User: What is the target, and where does the antibody sit on it?

Expert: It is a winged helix-turn-helix domain-containing protein from a Deltaproteobacteria bacterium. The modelled site lies mostly on strands, with helices alongside, and mixes charged side chains with a methionine and a tryptophan.

User: Here is the target sequence: MNTHGDKQRQFVLECLQRSSCSIPEFRALGVLHSAARVMELRRVGHRIITEMEWSVAEDGKRHRVGRYTWMGREAEACPPQN

And here is the starting antibody Fv: VH: QVQLVQSGAEVKKPGSSVKVSCKASGGTFGNNPVSWVRQAPGQGLEWMGWIFPTDGDTNYAQKFQGRVIITADESSNTAYMELNSLKSEDTAVYYCAKEPGPIYVRGDIITINALAIWGQGTMVTVSS VL: DIVLTQTPLSLPVSLGDQASISCRSSQSLDSEDGINMLHWYLQKPGQSPKLLIYKVSNRASGVPDRFSGSGSGTDFTLKISRVEAEDLGVYFCSQSYEAPPITFGAGTKLELK

A model of the two together, with the target as the first chain:
């Protein structure tokens, strides 16, 4: 039995393995807490970088938003330490 | 590596205007805005505003709203800052500055997202 | 606008000393994406500011490892483990988290005793 967070975490990972995704892009896909999901993925050994990019908001102004890129896994050693 | 080269020093009278240029060389401005930052003698750094050269979009610090006009000519890789109704308090060094684009290193992507590229500064002296 | 308060405003040192400069912001710089857009600059006499540290703790290219940055929320620190003559000048913190506008601290002058 999976929690909603577990399904979203796996969905986030699968998306990032295909291409980079911004926080607004995840929000449009129904992932409202992508930063938390990314933090969880980092804790279990996924190397995910965050880049800040300019985006045009609904008000027409530019805003800086985060974009996540999956870079693979870190070392495959003993169980991860938080 | 992109360098920012500014126009030379200016001496102005109160009530007049100054227009300082900032030319990118060794590359283009890219997608990041060009900021203008000033520093009065012996004082700190004061952000005046910025422009996105690709579409001309600007934002100005509230203190300078109505007196500053920032423009860019993408075809010449040059940005401009015009400050109107000059006062003695506007005596300062005026800098243009920008964030660098992404840096690709060893299969990694580095975004600095800080003003790492600065012009040499332009001294503007306002005196009667 | 976010106000950055630096302490001390003047920091007299001897060469080889450890130096520590504080920057406190008027509101949290913790972002939803886990990035703190807090940066440190050094301005030497007669020169443009030079980026030292970006995003709290990342050294810019060519910056020696005696410089380190730390902090989160509202409290940030720049440390120099062993001050050298080339480190003298004015240090500014800056934030680009809530921009526009970009804002700067008032500066800390690192100078010889």
């Amino acid at each position: 039995m999976n929690t909603h967070g577990d399904k979203q975490r796996q969905f986030v990972l699968e998306c990032l393995q295909r291409s980079s995704c911004s926080i607004p892009e995840f929000r449009a896909l129904g992932v409202l807490h992508s930063a938390a999901r990314v933090m969880e993925l980092r804790r279990v050994g996924h190397r995910i970088i965050t880049e800040m990019e300019w985006s045009v908001a609904e008000d027409g102004k530019r805003h800086r938003v985060g974009r996540y890129t999956w870079m693979g896994r870190e070392a495959e050693a003993c169980p991860p330490q938080n | 590596q992109v360098q920012l080269v500014q126009s030379g020093a200016e001496v102005k009278k109160p009530g007049s205007s100054v227009k300082v240029s900032c030319k990118a060389s060794g590359g283009t401005f890219g997608n990041n805005p060009v900021s203008w930052v000033r520093q009065a003698p012996g004082q700190g750094l004061e952000w005046m505003g910025w422009i996105f050269p690709t579409d001309g979009d600007t934002n100005y610090a509230q203190k300078f709203q109505g007196r500053v006009i920032i423009t860019a000519d993408e075809s010449s890789n040059t940005a401009y800052m015009e400050l109107n109704s000059l006062k003695s308090e506007d005596t300062a060094v005026y800098y243009c500055a920008k964030e660098p684009g992404p840096i690709y290193v060893r299969g990694d992507i580095i975004t600095i997202n800080a003003l790492a590229i600065w012009g040499q500064g332009t001294m503007v002296t306002v005196s009667s | 606008d976010i106000v950055l308060t630096q302490t001390p405003l003047s920091l007299p040192v001897s060469l080889g000393d450890q130096a520590s400069i504080s920057c406190r912001s008027s509101q949290s710089l913790d972002s939803e994406d886990g990035i703190n857009m807090l940066h440190w600059y050094l301005q030497k006499p007669g020169q443009s500011p030079k980026l030292l540290i970006y995003k709290v703790s990342n050294r810019a290219s060519g910056v020696p490892d005696r410089f380190s940055g730390s902090g989160s929320g509202t409290d940030f620190t720049l440390k120099i483990s062993r001050v050298e003559a080339e480190d003298l000048g004015v240090y500014f913190c800056s934030q680009s988290y809530e921009a526009p506008p970009i804002t700067f601290g008032a500066g800390t002058k690192l100078e010889l005793k």

How do they meet?

Expert: Structures and effects on binding all come from computation here, with no experimental measurement behind them. H: and L: mark the antibody's heavy and light chains, each numbered sequentially, and unprefixed residues are the target's.

Trp54 rests against H:Pro33, H:Trp50 and H:Phe52 and hydrogen-bonds to H:Asn32. Met52 meets H:Asn113, L:Ile35 and L:Met37. Salt bridges join H:Glu99 to Arg64, H:Asp55 to Arg62 and L:Glu32 to Arg27.

User: What happens in the first trial, H:N32Q + H:N113R?

Expert: Predicted binding is weaker, so the starting design stays the current lead. H:Asn32 bonds to Trp54, while H:Asn113 in CDR-H3 lies against Met52 and bonds to its backbone. Longer side chains may overshoot these partners, but the variant cannot be placed reliably, so its contacts are unknown.

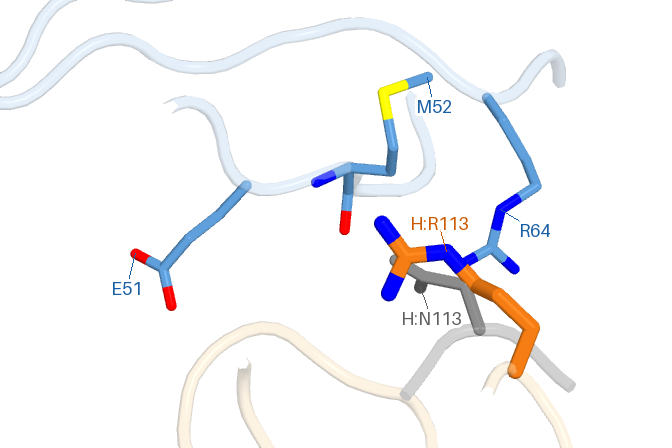
H:N113R is shown near Glu51, Met52 and Arg64, with the old side chain gray, the new one orange and target residues blue. Throughout, dashed lines are the polar contacts of just the one model drawn; some don't hold up in repeat predictions, and the text doesn't count them.

User: What about H:I109V + L:D33N?

Expert: Predicted binding is about the same, and neither mutation is kept. In CDR-H3, the smaller valine still covers Ile49 and Glu51 as isoleucine does. In CDR-L1, aspartate rests on Ile23, whereas asparagine only brushes it and nearby residues such as Met52 and Tyr68. That charge seems dispensable in this design.

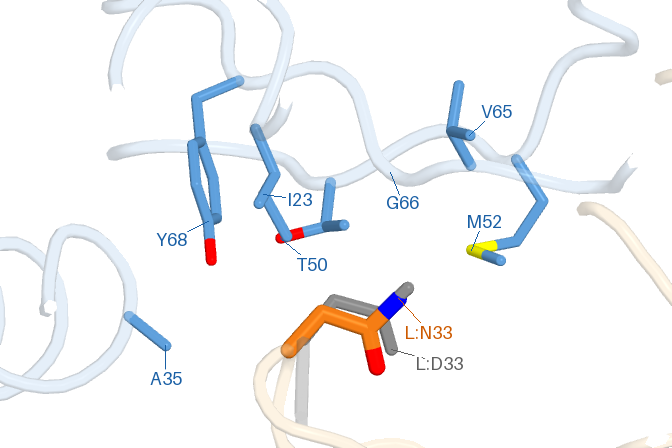
L:D33N is shown among target residues including Ile23, Ala35, Met52, Gly66 and Tyr68.

User: And H:D57G + H:I109P?

Expert: This pair leaves predicted binding essentially unchanged and is dropped. H:Asp57 in CDR-H2 hardly reaches Arg62, and the same goes for glycine. Proline keeps the contacts with Ile49 and Glu51, suggesting that several nonpolar shapes fit there. Elsewhere, H:Asp108 settles against Ile49 and L:Ile35 leaves Met52.

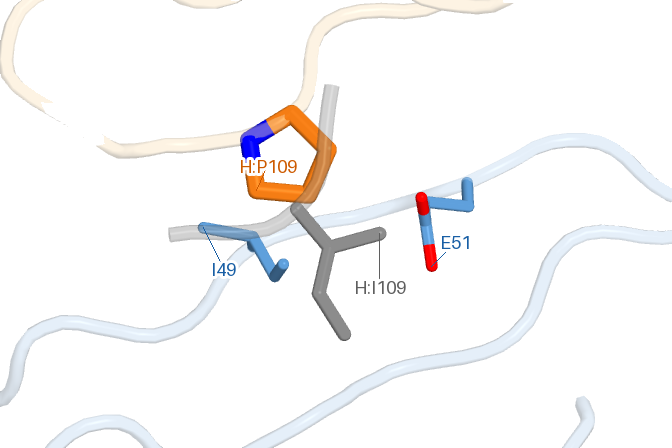
H:I109P is shown beside the target's Ile49 and Glu51.

User: How does H:E99R + L:E32L fare?

Expert: It gives weaker predicted binding, so the current lead stands. H:Glu99 in CDR-H3 pairs with Arg64, and L:Glu32 in CDR-L1 with Arg27. No dependable structure emerges for the variant, but neither replacement can make those salt bridges, and the new arginine may repel Arg64.

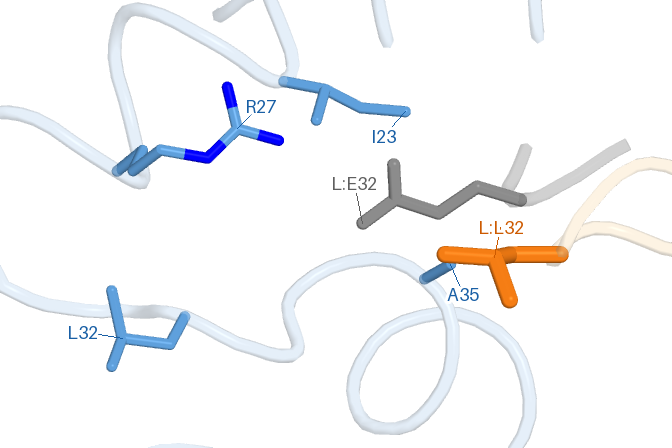
L:E32L is overlaid on the earlier pose near the target's Ile23, Arg27, Leu32 and Ala35.

User: What does H:E99G + H:T111S do?

Expert: Binding is predicted to be weaker, and both CDR-H3 mutations are discarded. Glycine removes the acid facing Arg64, and serine trims a methyl group from the threonine lying against Glu51. The lost salt bridge is a plausible cause, though the variant's placement is too uncertain to tell.

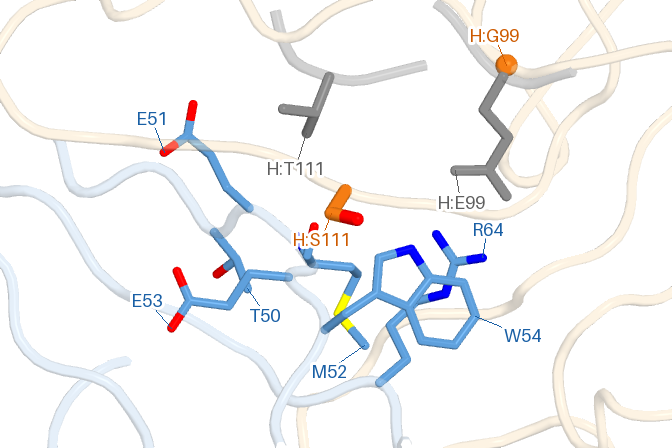
H:E99G + H:T111S is overlaid on the earlier pose near the target's Glu51, Met52, Trp54 and Arg64.

User: And H:F52D + H:E99Q?

Expert: Predicted binding comes out weaker, so neither is kept. H:Phe52 in CDR-H2 lies against Trp54 and Arg62, a broad contact that a small acid is unlikely to replace. Glutamine keeps roughly the shape of H:Glu99 without its charge. Either loss could matter, and the new contacts cannot be modelled with confidence.

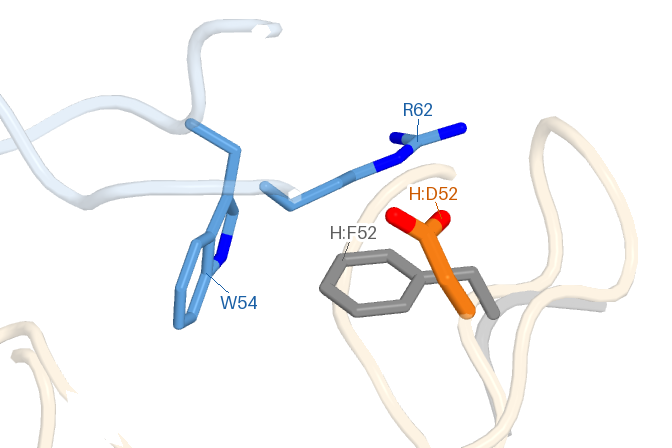
H:F52D is overlaid on the earlier pose beside the target's Trp54 and Arg62.

User: What comes of H:N32S + H:D108Y?

Expert: There is little change in predicted binding, and the current lead stays. Serine in CDR-H1 gives up the hydrogen bond to Trp54. In CDR-H3, H:Asp108 only skims Arg47, Ile49 and Met71, while the larger tyrosine rests on Met71 and Pro80. The loss and gain may cancel, or both may be minor.

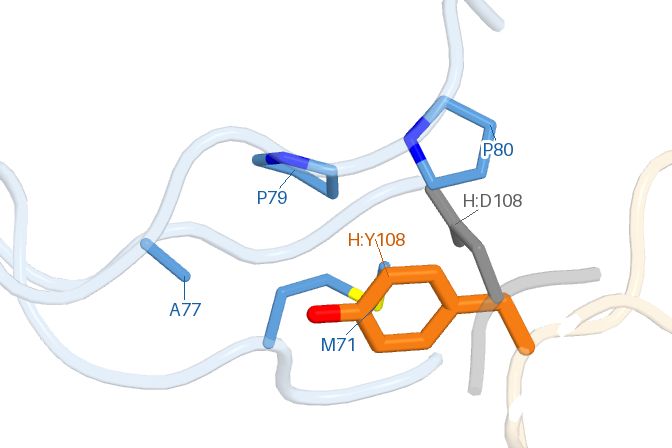
H:D108Y is shown near the target's Met71, Ala77, Pro79 and Pro80, with the old binder overlaid on the new pose.

User: How about H:T111Q + L:M37L?

Expert: Predicted binding is stronger, and this becomes the current lead. H:Gln111 keeps threonine's contact with Glu51, and also lies against Met52 and hydrogen-bonds to its backbone. H:Tyr104 gains a bond to Glu51. In CDR-L1, leucine retains methionine's contact with Arg64 but loses Met52. The longer amide reaching the strand backbone is a likely explanation, although the trial does not separate the mutations.

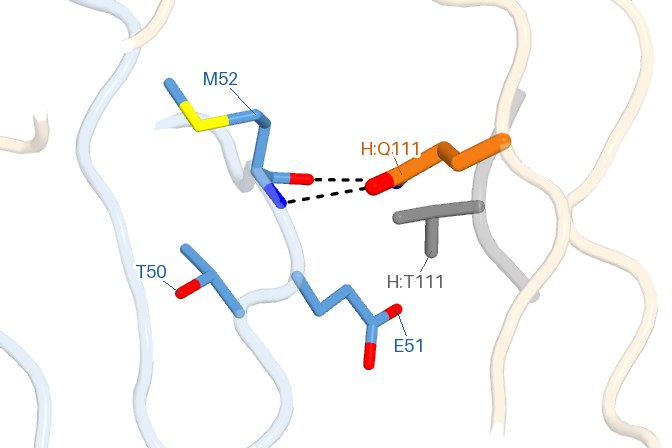
H:T111Q is shown beside the target's Thr50, Glu51 and Met52.

User: What happens with H:D57E + H:G107S?

Expert: Predicted binding holds level, so the pair is not adopted. In the current lead, H:Asp57 forms a salt bridge with Arg62, which glutamate preserves. Serine in CDR-H3, like glycine, merely grazes Arg47, Ile49 and Met71. H:Asn113 stops resting against Arg64.

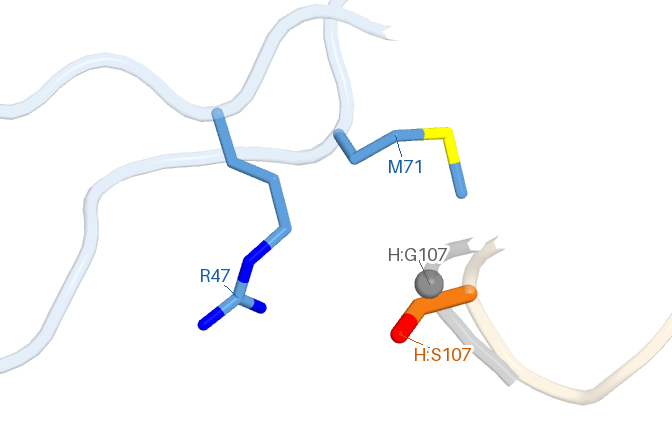
H:G107S is shown near the target's Arg47 and Met71.

User: And H:D57N + L:L37F?

Expert: Together they make predicted binding stronger, and both enter the current lead. Phenylalanine touches Met52 as well as Arg64, and an aromatic face suits both sulfur and a guanidinium group. H:Asn57 only brushes Arg62, so the salt bridge there disappears, as does the one from H:Asp55.

Meanwhile, H:Asn59 gains a hydrogen bond to Arg62, and L:Asp1 pairs with Lys61. H:Asn113 leaves Met52 and bonds through its backbone to Arg64. With so much rearranged, neither mutation can take sole credit.

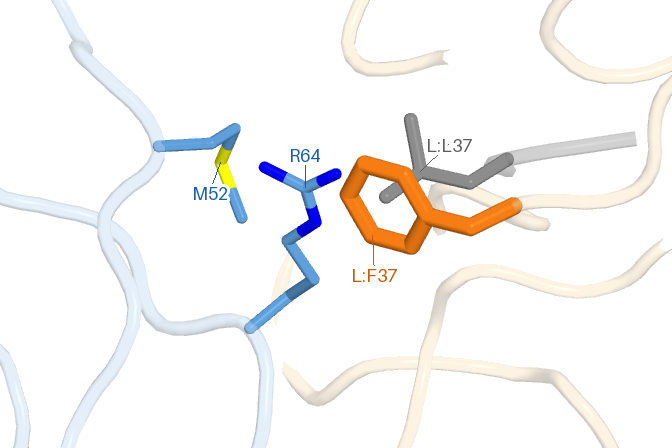
L:L37F is shown with the target's Met52 and Arg64.

User: What does L:F37H + L:S96R do?

Expert: Predicted binding is far weaker, and the current lead is retained. L:Phe37 lies against Met52 and Arg64, while L:Ser96 in CDR-L3 touches Trp54 and bonds to Arg64 through both backbone and side chain. The variant has no trustworthy placement. Arginine probably brings bulk and like charge too near Arg64, and histidine offers a smaller, more polar ring.

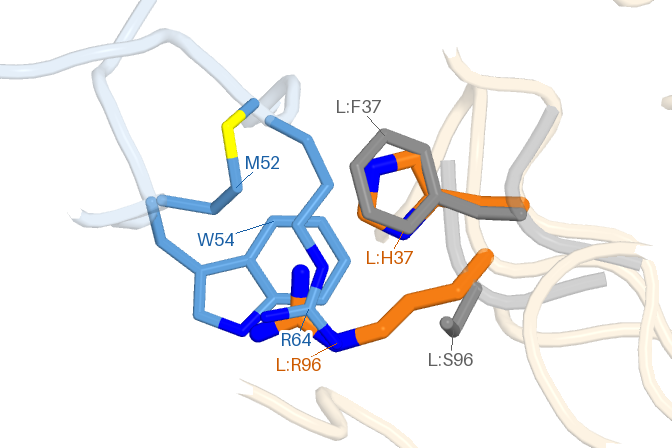
L:F37H + L:S96R is overlaid on the earlier pose near the target's Met52, Trp54 and Arg64.

User: How does H:N57Q + L:Y97F compare?

Expert: It is similar in predicted binding and is not carried forward. Glutamine hydrogen-bonds to Arg62, which asparagine scarcely reaches. In CDR-L3, phenylalanine keeps tyrosine's contact with His63 and its backbone pairing with Arg64, so the hydroxyl appears unnecessary.

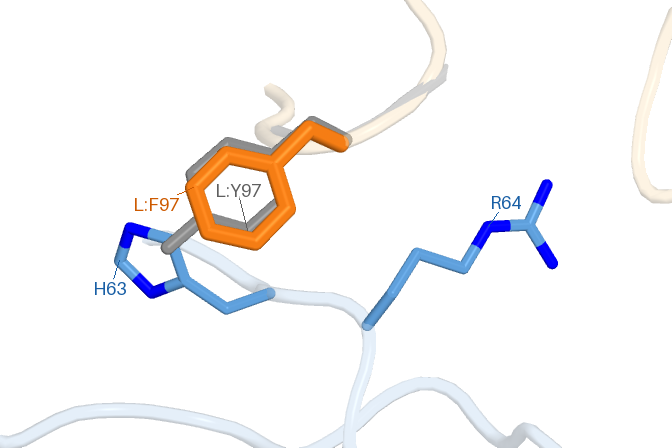
L:Y97F is shown beside the target's His63 and Arg64.

User: What about H:N59Q + H:D108E?

Expert: Predicted binding hardly moves, leaving the current lead in place. Glutamine in CDR-H2 preserves the bond to Arg62 and adds one to the Gly60 backbone. Either acid at H:108 only skims Ile49. L:Asp33 loses contact with Met52, which may offset the added bond.

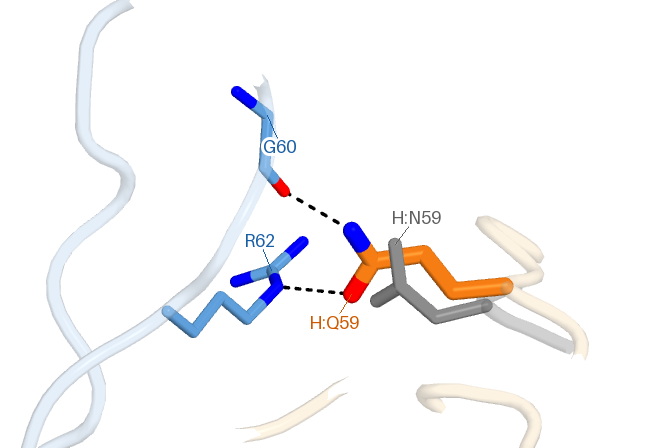
H:N59Q is shown near the target's Gly60 and Arg62.

User: And H:N59R + H:Y104F?

Expert: The prediction is weaker binding, so both are dropped. H:Arg59 bonds to the Gly60 backbone but loses Arg62, which bonds to H:Asn57 instead. In CDR-H3, phenylalanine loses tyrosine's faint contact with Glu51. A positive charge at H:59 may suit Arg62 less well than either amide, though the lost hydroxyl could also contribute.

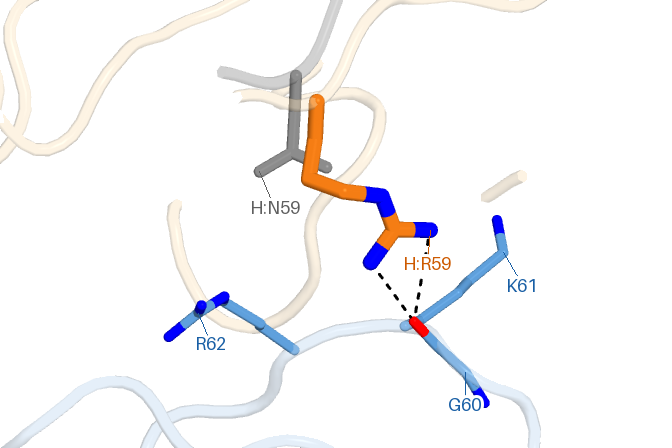
H:N59R is shown near the target's Gly60, Lys61 and Arg62.

User: What is the result of L:E98A + L:A99T?

Expert: These CDR-L3 mutations leave predicted binding weaker and are not kept. L:Glu98 lies against Lys61 and His63, forming a salt bridge with the first and a hydrogen bond with the second. Alanine instead pairs backbones with Arg64. L:Ala99 touches Trp54 and pairs backbones with Arg62, whereas threonine rests on His63.

The heavy chain's contacts shift too. H:Asn59 loses Arg62 and H:Asn113 loses Arg64, while H:Asn32 bonds to Trp54, and H:Asp55 and H:Asn57 engage Arg62. Those gains apparently fail to compensate.

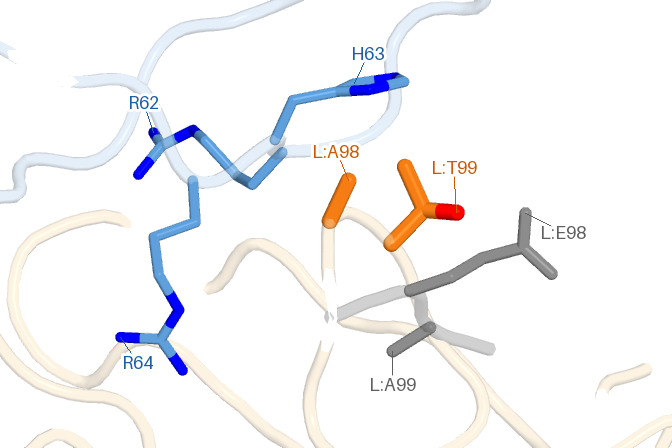
L:E98A + L:A99T is shown near the target's Arg62, His63 and Arg64, with the old binder overlaid on the new pose.

User: How about H:F52W + H:N57R?

Expert: Predicted binding is roughly unchanged, and the current lead stays. Tryptophan keeps phenylalanine's contact with Trp54 but loses Arg62, and H:Arg57 puts a like charge close to Arg62. L:Asp33 also stops resting on Met52, and L:Pro100 on Lys61. The contacts do not explain why this costs so little.

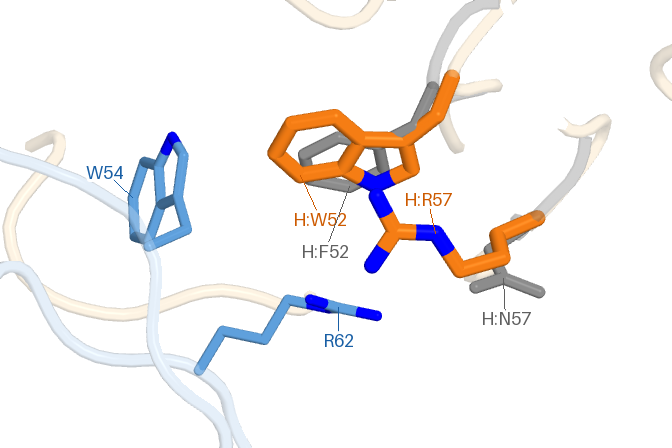
H:F52W + H:N57R is shown beside the target's Trp54 and Arg62.

User: Which design is best overall?

Expert: It is the one carrying H:D57N + H:T111Q + L:M37F. Its predicted binding is far stronger than the starting design's, with moderate confidence in the modelled interface.

Its sequence is: VH: QVQLVQSGAEVKKPGSSVKVSCKASGGTFGNNPVSWVRQAPGQGLEWMGWIFPTDGNTNYAQKFQGRVIITADESSNTAYMELNSLKSEDTAVYYCAKEPGPIYVRGDIIQINALAIWGQGTMVTVSS VL: DIVLTQTPLSLPVSLGDQASISCRSSQSLDSEDGINFLHWYLQKPGQSPKLLIYKVSNRASGVPDRFSGSGSGTDFTLKISRVEAEDLGVYFCSQSYEAPPITFGAGTKLELK

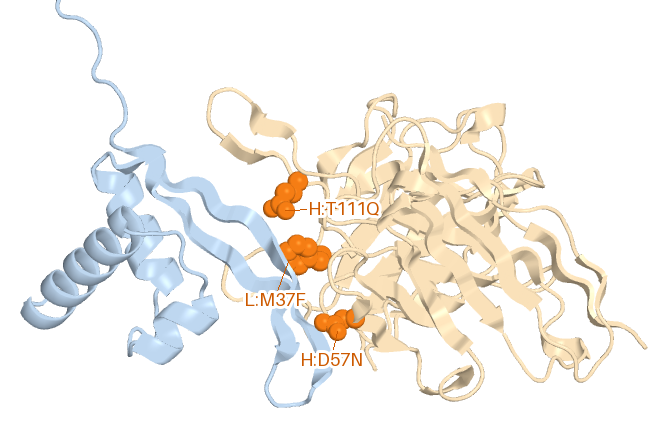
The whole final complex is shown with the target pale blue, the binder pale orange and side chains that differ from the start as orange spheres.

User: What does this target want from a binder?

Expert: The predictions favor close packing around Met52 and Trp54, with polar partners along Lys61 to Arg64. Because the mutations come in pairs, preferences at single positions are inferences.

The favored design has phenylalanine at L:37 against Met52 and Arg64, glutamine at H:111 reaching the Met52 backbone, and aromatic rings at H:50 and H:52 against Trp54. Acids at H:99, L:98 and L:32 meet Arg64, Lys61 and Arg27 respectively, and an amide at H:59 bonds to Arg62. Small residues at L:96 and L:99 seem to let CDR-L3 lie along the target strand.

H:57, H:108 and H:109 tolerate varied side chains. The predictions argue against removing those acids, replacing the phenylalanines at L:37 or H:52 with polar residues, or putting arginine at H:59, H:99, H:113 or L:96, beside an already positive stretch of the target.